# Shaping a nanobody against ribosomal protein L22-A

A tryptophan stands out on a loop of 60S ribosomal protein L22-A from Hanseniaspora. The site around it also includes a phenylalanine on a strand, an acidic stretch containing isoleucines, and a helix bearing tyrosine and arginine. The binder is a nanobody, numbered sequentially along its chain. All structures here are computed, and every verdict on binding comes from a prediction rather than a measurement.

Target sequence: MAPISARKQKITKTFFIDVSSPVENEIIDSADYVKFLVENIKVEGLKGNLGKAVSVKEENNVVTVVSTVKLSGKYLKYLTKKYLKRASLKEWIRFSSASKVNSYKLSFYQSEQDDVEEEIEEIDVE

Starting nanobody: EVQLQESGGGLVQAGGSLRLSCAASGSGSSPSMMGWYRQAPGKQREVVAVIIRKLVPGYVDSVKGRFTISRDNAKNTVYLQMNSLKPEDTAVYYCNVLLDPRTLENEWGKGTLVTVSS

Backbone model:
């Protein structure tokens, strides 16, 4: 099929989430975070419904999310904040953009916000 | 099983100081994160300070420069030195420790009341 303007075009997106800082400091576990994402990302409005549409894997403290359905960095930030709230970590660990497109990192919040929090870019063509 | 016991709360005049302590008993290993939270009457619990084993301690802006968190790893005890106390610091202060990062399991103390009179 040639590229078409129809609304059925699917675009595969890959997201990278660097969790090395909190994992190396023994604050979270990468496998538990991956399990949380697998269980909580909604596909067709349903949790636990990833099938072949979304893949979540971890290697070297980088979580890779590959999606053929609509998924955004803002949605991943929302889920990550939900995850961190379970241990009262939400105020101390932030989800922010890294230097590359669709790349993010978990870092510890500094008390005076010495680093400027970057706005997470949403790539949503709806 | 881990149990947390806070102590050091009480009544103090504005400008005064208190030192809170929280001993964790029953833990085989030193928690990777220990912290202090507080809840004023009618308000939600808020974070005050956290100490993570390998990092510089973190504080909420309203207490920075006045409060100091520290820990004694040999005793599994976390401290909060509170100086220059203000009436808005009045709250029940809770100790919190991260027990297991694999499940994000943590434990809370019973709380100790701090009252700062003007």
């Amino acid at each position: 099929m040639a590229p078409i303007s129809a609304r059925k075009q699917k675009i595969t997106k890959t997201f990278f989430i660097d969790v090395s800082s909190p994992v190396e400091n023994e604050i979270i576990d990468s496998a538990d975070y991956v399990k949380f994402l697998v269980e909580n990302i909604k596909v067709e409005g349903l949790k636990g419904n990833l099938g072949k549409a979304v893949s979540v894997k971890e290697e070297n403290n980088v979580v890779t999310v590959v999606s053929t359905v609509k998924l955004s960095g803002k949605y991943l930030k929302y889920l990550t904040k939900k995850y961190l709230k379970r241990a009262s970590l939400k105020e101390w660990i932030r989800f922010s953009s890294a230097s590359k497109v669709n790349s993010y990192k978990l870092s510890f919040y500094q008390s005076e916000q010495d680093d400027v929090e970057e706005e997470i870019e949403e790539i949503d063509v709806e | 099983e881990v149990q947390l016991q806070e102590s050091g709360g009480g009544l103090v005049q504005a400008g005064g100081s208190l030192r809170l302590s929280c001993a964790a008993s029953g833990s085989g290993s030193s928690p990777s994160m220990m912290g202090w939270y507080r809840q004023a009457p009618g308000k939600q619990r808020e974070v005050v300070a956290v100490i993570i084993r390998k990092l510089v301690p973190g504080y909420v802006d309203s207490v920075k420069g006045r409060f100091t968190i520290s820990r004694d790893n040999a005793k599994n005890t976390v401290y909060l030195q509170m100086n220059s106390l203000k009436p808005e610091d009045t709250a029940v202060y809770y100790c919190n420790v991260l027990l297991d990062p694999r499940t994000l399991e943590n434990e809370w103390g019973k709380g100790t009341l701090v009252t700062v009179s003007s």

In the starting model, the nanobody's CDR1 and CDR2 meet the target's Glu26, and CDR2 also covers Phe108 and Trp92. CDR3 lies across the target's Ile27 to Asp29 and reaches the helix at Tyr83 and Ala87. Framework residues contribute too, including Val47 against the target's Trp92. Each trial makes substitutions in the baseline, the best design so far, and is compared with it.

## Trial 1: M33L+L98K+L104F

M33L+L98K+L104F is predicted to be damaging. In the baseline, the binder's Met33 rests on the target's Leu89, Leu98 on Ile27, and Leu104 on Ile28, Tyr83 and Ala87. The variant alters all these nonpolar contacts at once and cannot be placed reliably on the target, so no single substitution can be blamed. The starting design remains the baseline.

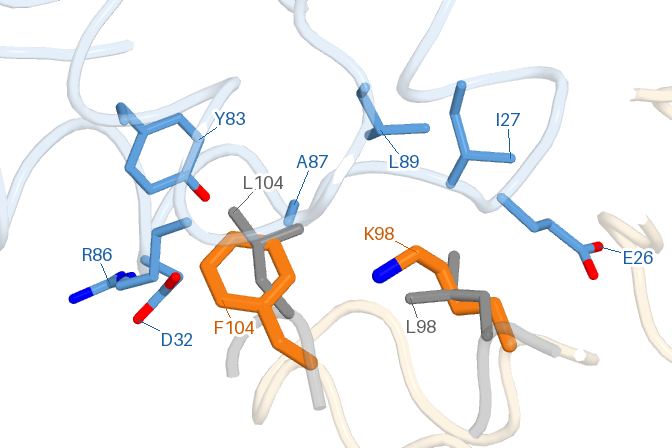
L104F and L98K are shown near the target's Ile27, Tyr83, Arg86 and Leu89, with old side chains gray, new ones orange and target residues blue. Each close-up shows one of several predicted models, with close polar atoms joined by dashes; the text goes by what most predictions agree on, which may be fewer bonds.

## Trial 2: L55W+L98Y

With L55W+L98Y, the nanobody is expected to be a weaker binder. Its Leu55 ordinarily touches the target's Asn25 and Phe108, while Leu98 touches Ile27. Both become larger aromatic residues, which might be hard to accommodate together, but the model finds no dependable arrangement in which to check this. Both leucines stay.

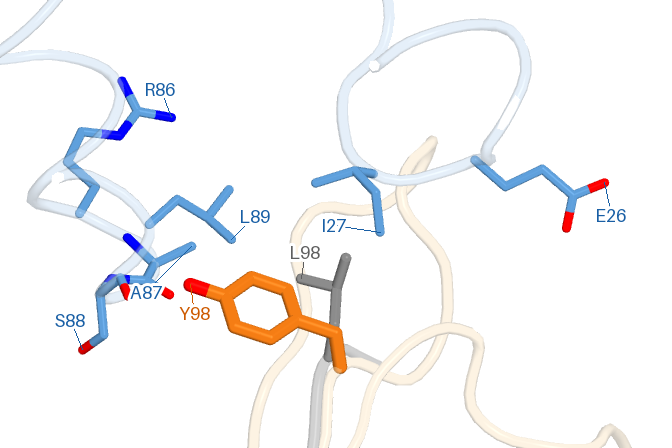
L98Y is shown near the target's Ile27, Ala87 and Leu89, with the variant laid onto the earlier design's pose.

## Trial 3: N106D

N106D is computed to be favorable. The binder's Asn106, in CDR3, lies against the target's Ala87 and hydrogen-bonds to its backbone. Aspartate has nearly the same shape and stays against Ala87, but loses the bond. Meanwhile, the binder's Leu104 gains contact with the target's Arg86 and Leu89.

The hydrogen bond therefore seems dispensable, and the benefit may come from how the neighboring part of CDR3 settles against the helix. N106D enters the baseline.

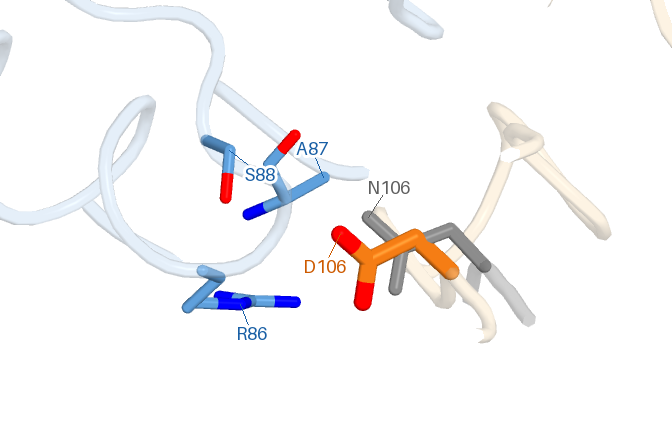
N106D is shown beside the target's Arg86, Ala87 and Ser88.

## Trial 4: I52L+V56T

The CDR2 pair I52L+V56T is predicted to stabilize the complex. Leu52 keeps isoleucine's contacts with the target's Ile27 and Phe108 and adds Asn25. Thr56 settles against Phe108, whereas valine had no consistent partner. The binder's Val50 also reaches Phe108, while Leu55 lets go of Asn25 and Phe108, and Leu104 leaves Leu89.

CDR2 may now fit more snugly around the target's aromatic ring, although the two contributions cannot be separated. Both substitutions are carried forward.

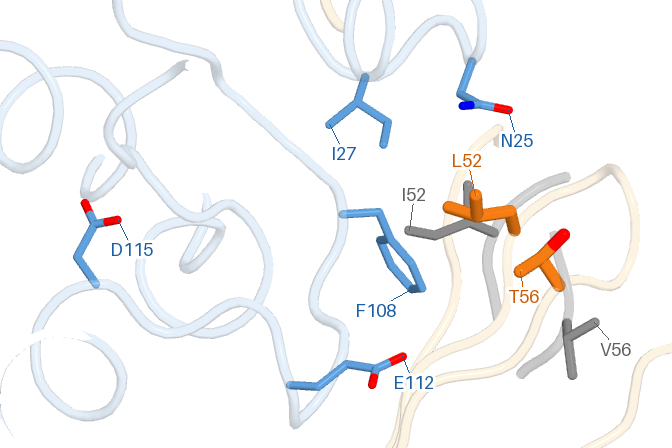
I52L and V56T are shown with the target's Asn25, Ile27 and Phe108.

## Trial 5: L52I+L98P

L52I+L98P is predicted to be severely harmful. The variant has no trustworthy placement, leaving it unclear what becomes of the binder's Leu52 contacts with the target's Asn25, Ile27 and Phe108, or of Leu98 against Ile27.

Isoleucine at position 52 was already compatible with the starting complex, so proline is the likelier culprit. It restricts the backbone and lacks an amide hydrogen, which could distort the base of CDR3. The baseline is unchanged.

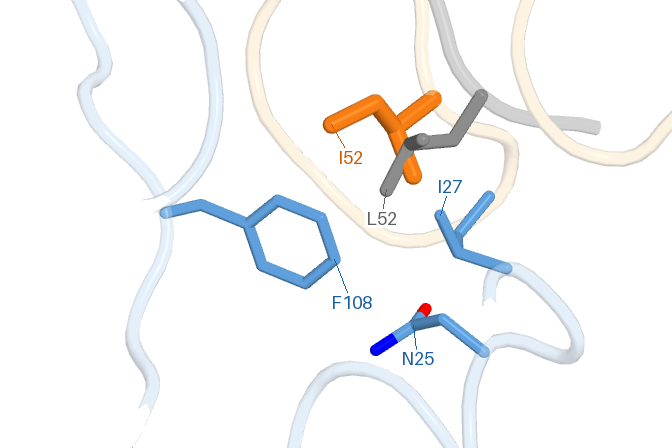
L52I is shown among the target's Asn25, Ile27 and Phe108.

## Trial 6: V50I

V50I is predicted to be tolerated, with no clear gain. The binder's Val50 touches the target's Trp92 and Phe108, but the larger isoleucine retains only Trp92, and Thr56 also loses Phe108. Elsewhere, the binder's Met33 reaches Ile27 and Thr103 forms a backbone hydrogen bond with Arg86. These gains and losses may roughly cancel, and valine stays.

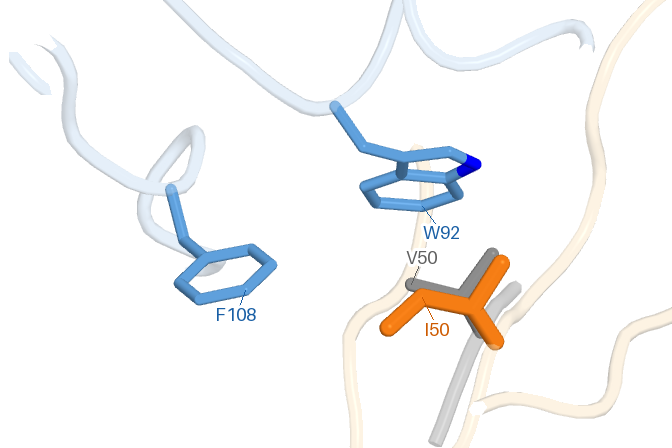
V50I is shown next to the target's Trp92 and Phe108.

## Trial 7: L98T+L104M

Together, L98T+L104M is computed to be strongly unfavorable. In the baseline, the binder's Leu98 meets the target's Ile27, and Leu104 lies against Tyr83 and Arg86. Threonine is shorter and branches close to the backbone, while methionine is more flexible than leucine. Either could loosen CDR3, but the modelled complex is too uncertain to show a cause. Neither is kept.

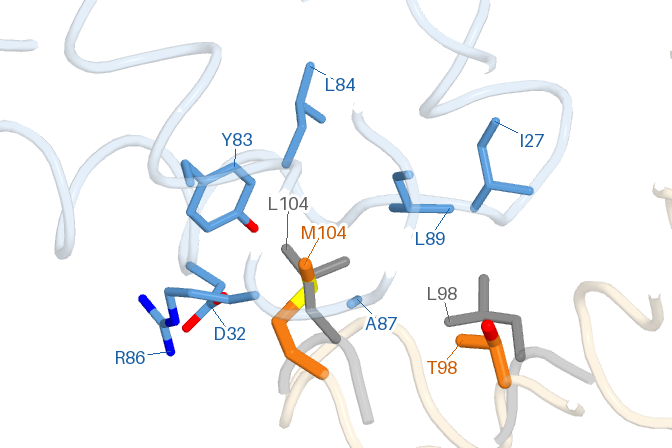
L104M and L98T are shown near the target's Ile27, Tyr83, Arg86 and Leu89.

## Trial 8: L52T+L98F+D106Q

L52T+L98F+D106Q is predicted to destabilize the complex. The binder's Thr52 hydrogen-bonds to the target's Asn25 and still touches Phe108, but no longer reaches Ile27. Phe98 preserves the Ile27 contact, and Gln106 exchanges contact with Ala87 for a hydrogen bond to Ser88.

Other binder residues shift as well. Met33 moves from the target's Leu89 to Ile27, Lys54 meets Asn25 and Glu26, Ser32 loses its close fit against Glu26, and Tyr37 loses its hydrogen bond to the Ser88 backbone. The new polar bonds may not repay the lost nonpolar contact, though no substitution is isolated. The baseline stands.

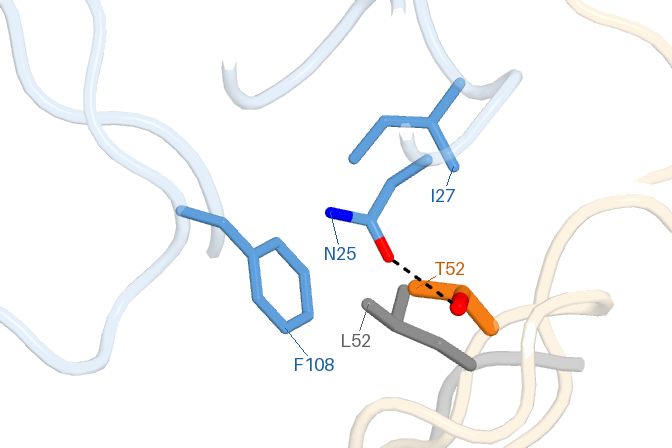
L52T is shown with the target's Asn25, Ile27 and Phe108.

## Trial 9: K54E+R102Q

A nanobody carrying K54E+R102Q is expected to be a much weaker binder. Its original Lys54 only grazes the target's Glu24 and Asn25, while Arg102 rests against Asp29. The substitutions remove two positive charges and add a negative one opposite an acidic stretch. Poorer electrostatic matching is a plausible explanation, but no credible complex emerges to support it. Both basic residues are retained.

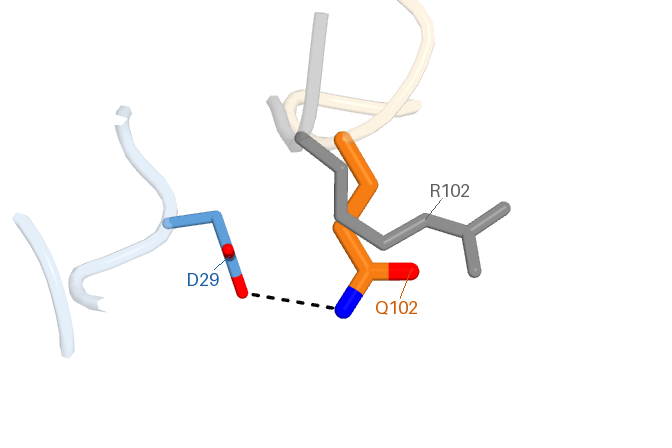
R102Q is shown beside the target's Asp29.

## Trial 10: L98K

On its own, L98K is predicted to be harmless, leaving the design about level with the baseline. The binder's Lys98 gives up the target's Ile27, lies along Leu89 and hydrogen-bonds to the Ala87 backbone. The binder's Met33 picks up Ile27 and Trp92, while Val50 and Thr56 lose Phe108 and Asp106 loses Ala87.

Lysine's long hydrocarbon stem can probably provide nonpolar contact while its charged tip finds a polar partner. The result also suggests that lysine alone does not account for trial 1, although the baseline has since changed. Leu98 stays.

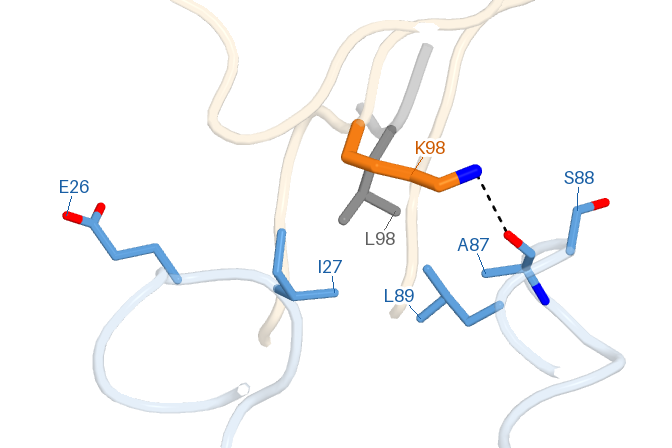
L98K is shown among the target's Ile27, Ala87, Ser88 and Leu89.

## Trial 11: S32K

In CDR1, S32K is computed to be unfavorable. The binder's Ser32 sits against the target's Glu26 and hydrogen-bonds to its backbone. Lysine keeps the contact but replaces that bond with a salt bridge, and the binder's Thr56 loses Phe108.

A short side chain bonded to the backbone may locate the loop more precisely than a long, flexible one. The binder's Arg53 also pairs with Glu26 already, so another positive charge may add little. Serine is kept.

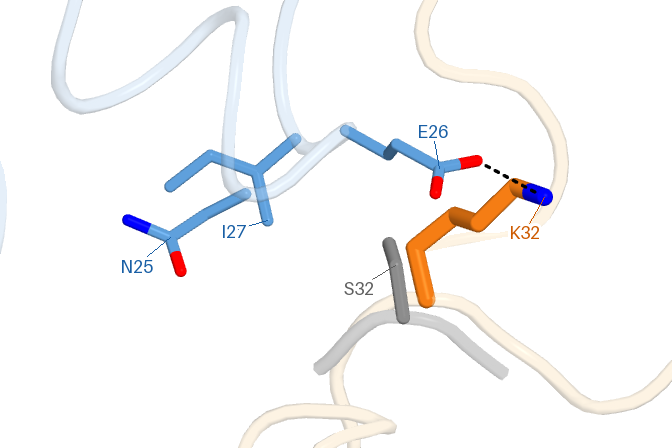
S32K is shown near the target's Asn25, Glu26 and Ile27.

## Trial 12: R102E

Reversing a charge with R102E is predicted to be damaging. The binder's Glu102 still lies against the target's Asp29, as arginine did, but now puts like charges close together. With no other contact changing, repulsion is the simplest inference. It also fits the idea, raised in trial 9, that this acidic edge prefers a positive neighbor. Arg102 remains.

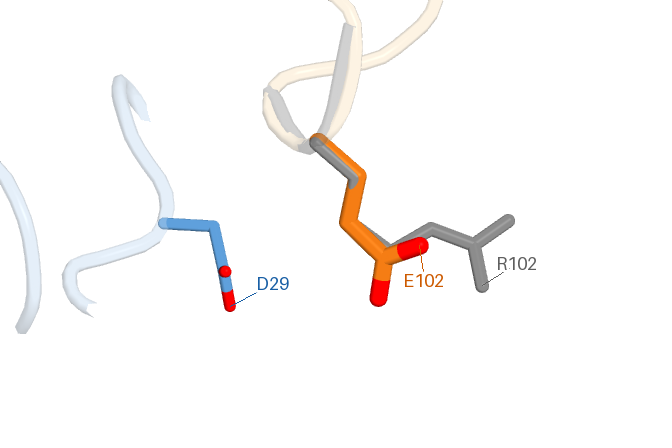
R102E is shown next to the target's Asp29.

## Trial 13: T56R+L104D

T56R+L104D is predicted to destabilize the complex severely. The binder's Thr56 had touched the target's Phe108, and Leu104 had rested against Tyr83 and Arg86. Both positions now carry charges, and no convincing bound arrangement is found.

Aspartate might seem a natural partner for Arg86, but it sacrifices leucine's nonpolar surface and is costly to shield from water. Arginine could equally crowd the area around Phe108. The cause is unresolved, and neither substitution is adopted.

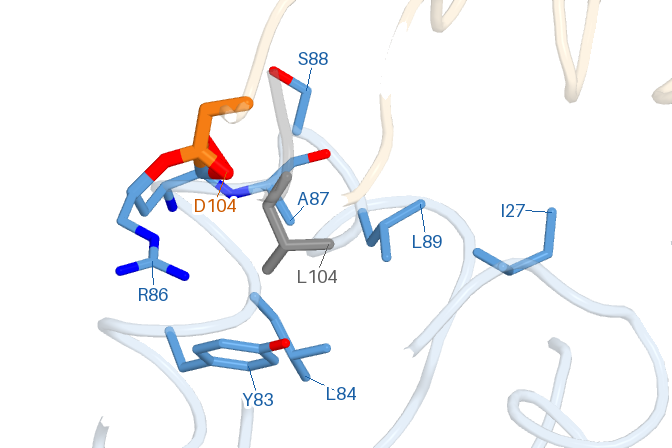
L104D is shown near the target's Tyr83, Leu84, Arg86 and Ala87.

## Trial 14: P57D

P57D is computed to be essentially neutral. The binder's Pro57 only brushes the target's Phe108, and aspartate remains similarly peripheral, near Phe108 and Gln110. The binder's Met33 gains contact with Trp92, without a clear benefit. Position 57 probably lies too far toward the rim for this change to matter, and the baseline keeps proline.

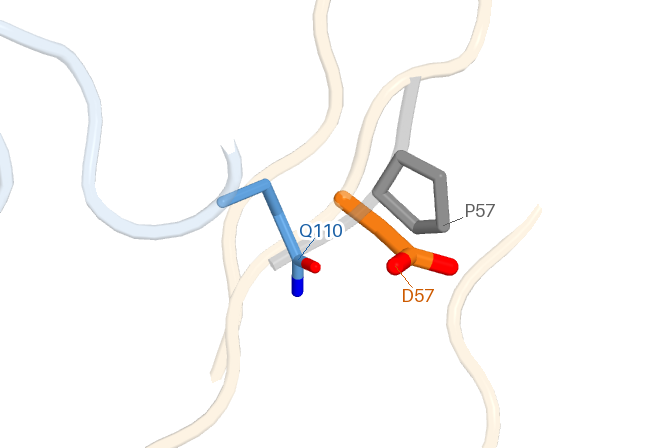
P57D is shown near the target's Gln110.

## Trial 15: L98M+L104F+D106Q

The CDR3 combination L98M+L104F+D106Q is predicted to be advantageous. Met98 keeps the target's Ile27 and extends to Leu89. Phe104 retains Tyr83 and Arg86 and adds Ala87, while Gln106 only skims Ala87 and Ser88. The binder's Met33 gains Ile27, and Tyr37 loses both its contact with Ser88 and the backbone hydrogen bond.

Broader nonpolar coverage plausibly outweighs those losses. Credit belongs to the combination, since L104F and D106Q each also appeared in an unfavorable variant. All three substitutions are kept.

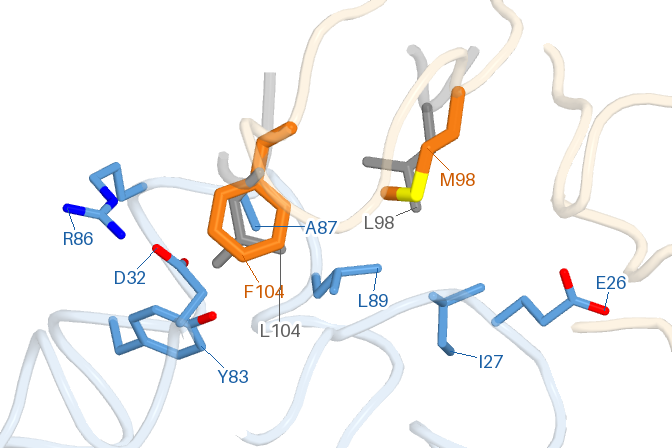
L104F and L98M are shown with the target's Ile27, Tyr83, Arg86, Ala87 and Leu89.

## The final design

The design from trial 15 is the best overall, differing from the start by I52L+V56T+L98M+L104F+N106Q. It is expected to be a much stronger binder than the starting nanobody, although its modelled interface is only moderately certain.

Final nanobody: EVQLQESGGGLVQAGGSLRLSCAASGSGSSPSMMGWYRQAPGKQREVVAVILRKLTPGYVDSVKGRFTISRDNAKNTVYLQMNSLKPEDTAVYYCNVMLDPRTFEQEWGKGTLVTVSS

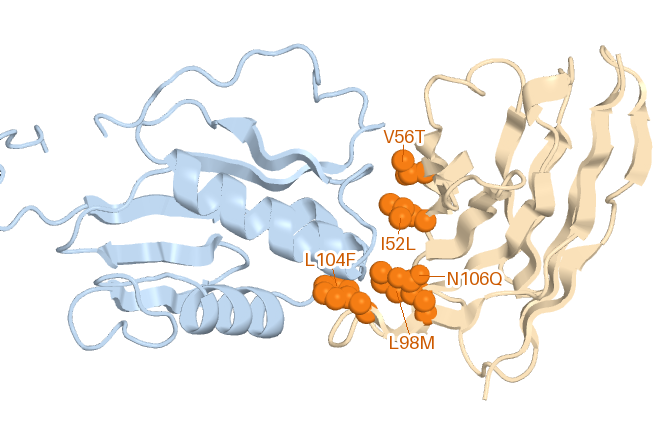
The final complex is shown with the target pale blue, the binder pale orange and side chains that differ from the start as orange spheres.

## What this target wants from a binder

The predictions favor broad nonpolar coverage. The binder's Met33 and Met98 both span the target's Ile27 and Leu89, with Pro101 also against Ile27. Val47 and Val50 cover Trp92, while Val50, Leu52 and the small Thr56 surround Phe108. At binder position 104, leucine or phenylalanine suits the helix surface at Tyr83 and Arg86. Position 98 also tolerates lysine, and positions 57 and 106 appear to accept varied polar residues.

Along the target's acidic edge, the models favor keeping the binder's small, hydrogen-bonding Ser32 and positive Arg53 at Glu26, with Arg102 beside Asp29. They disfavor a negative charge at 102 and lysine at 32, even with its new salt bridge. Proline or threonine at 98, aspartate at 104, arginine at 56 and glutamate at 54 also deserve caution, though each fares poorly only as part of a combination.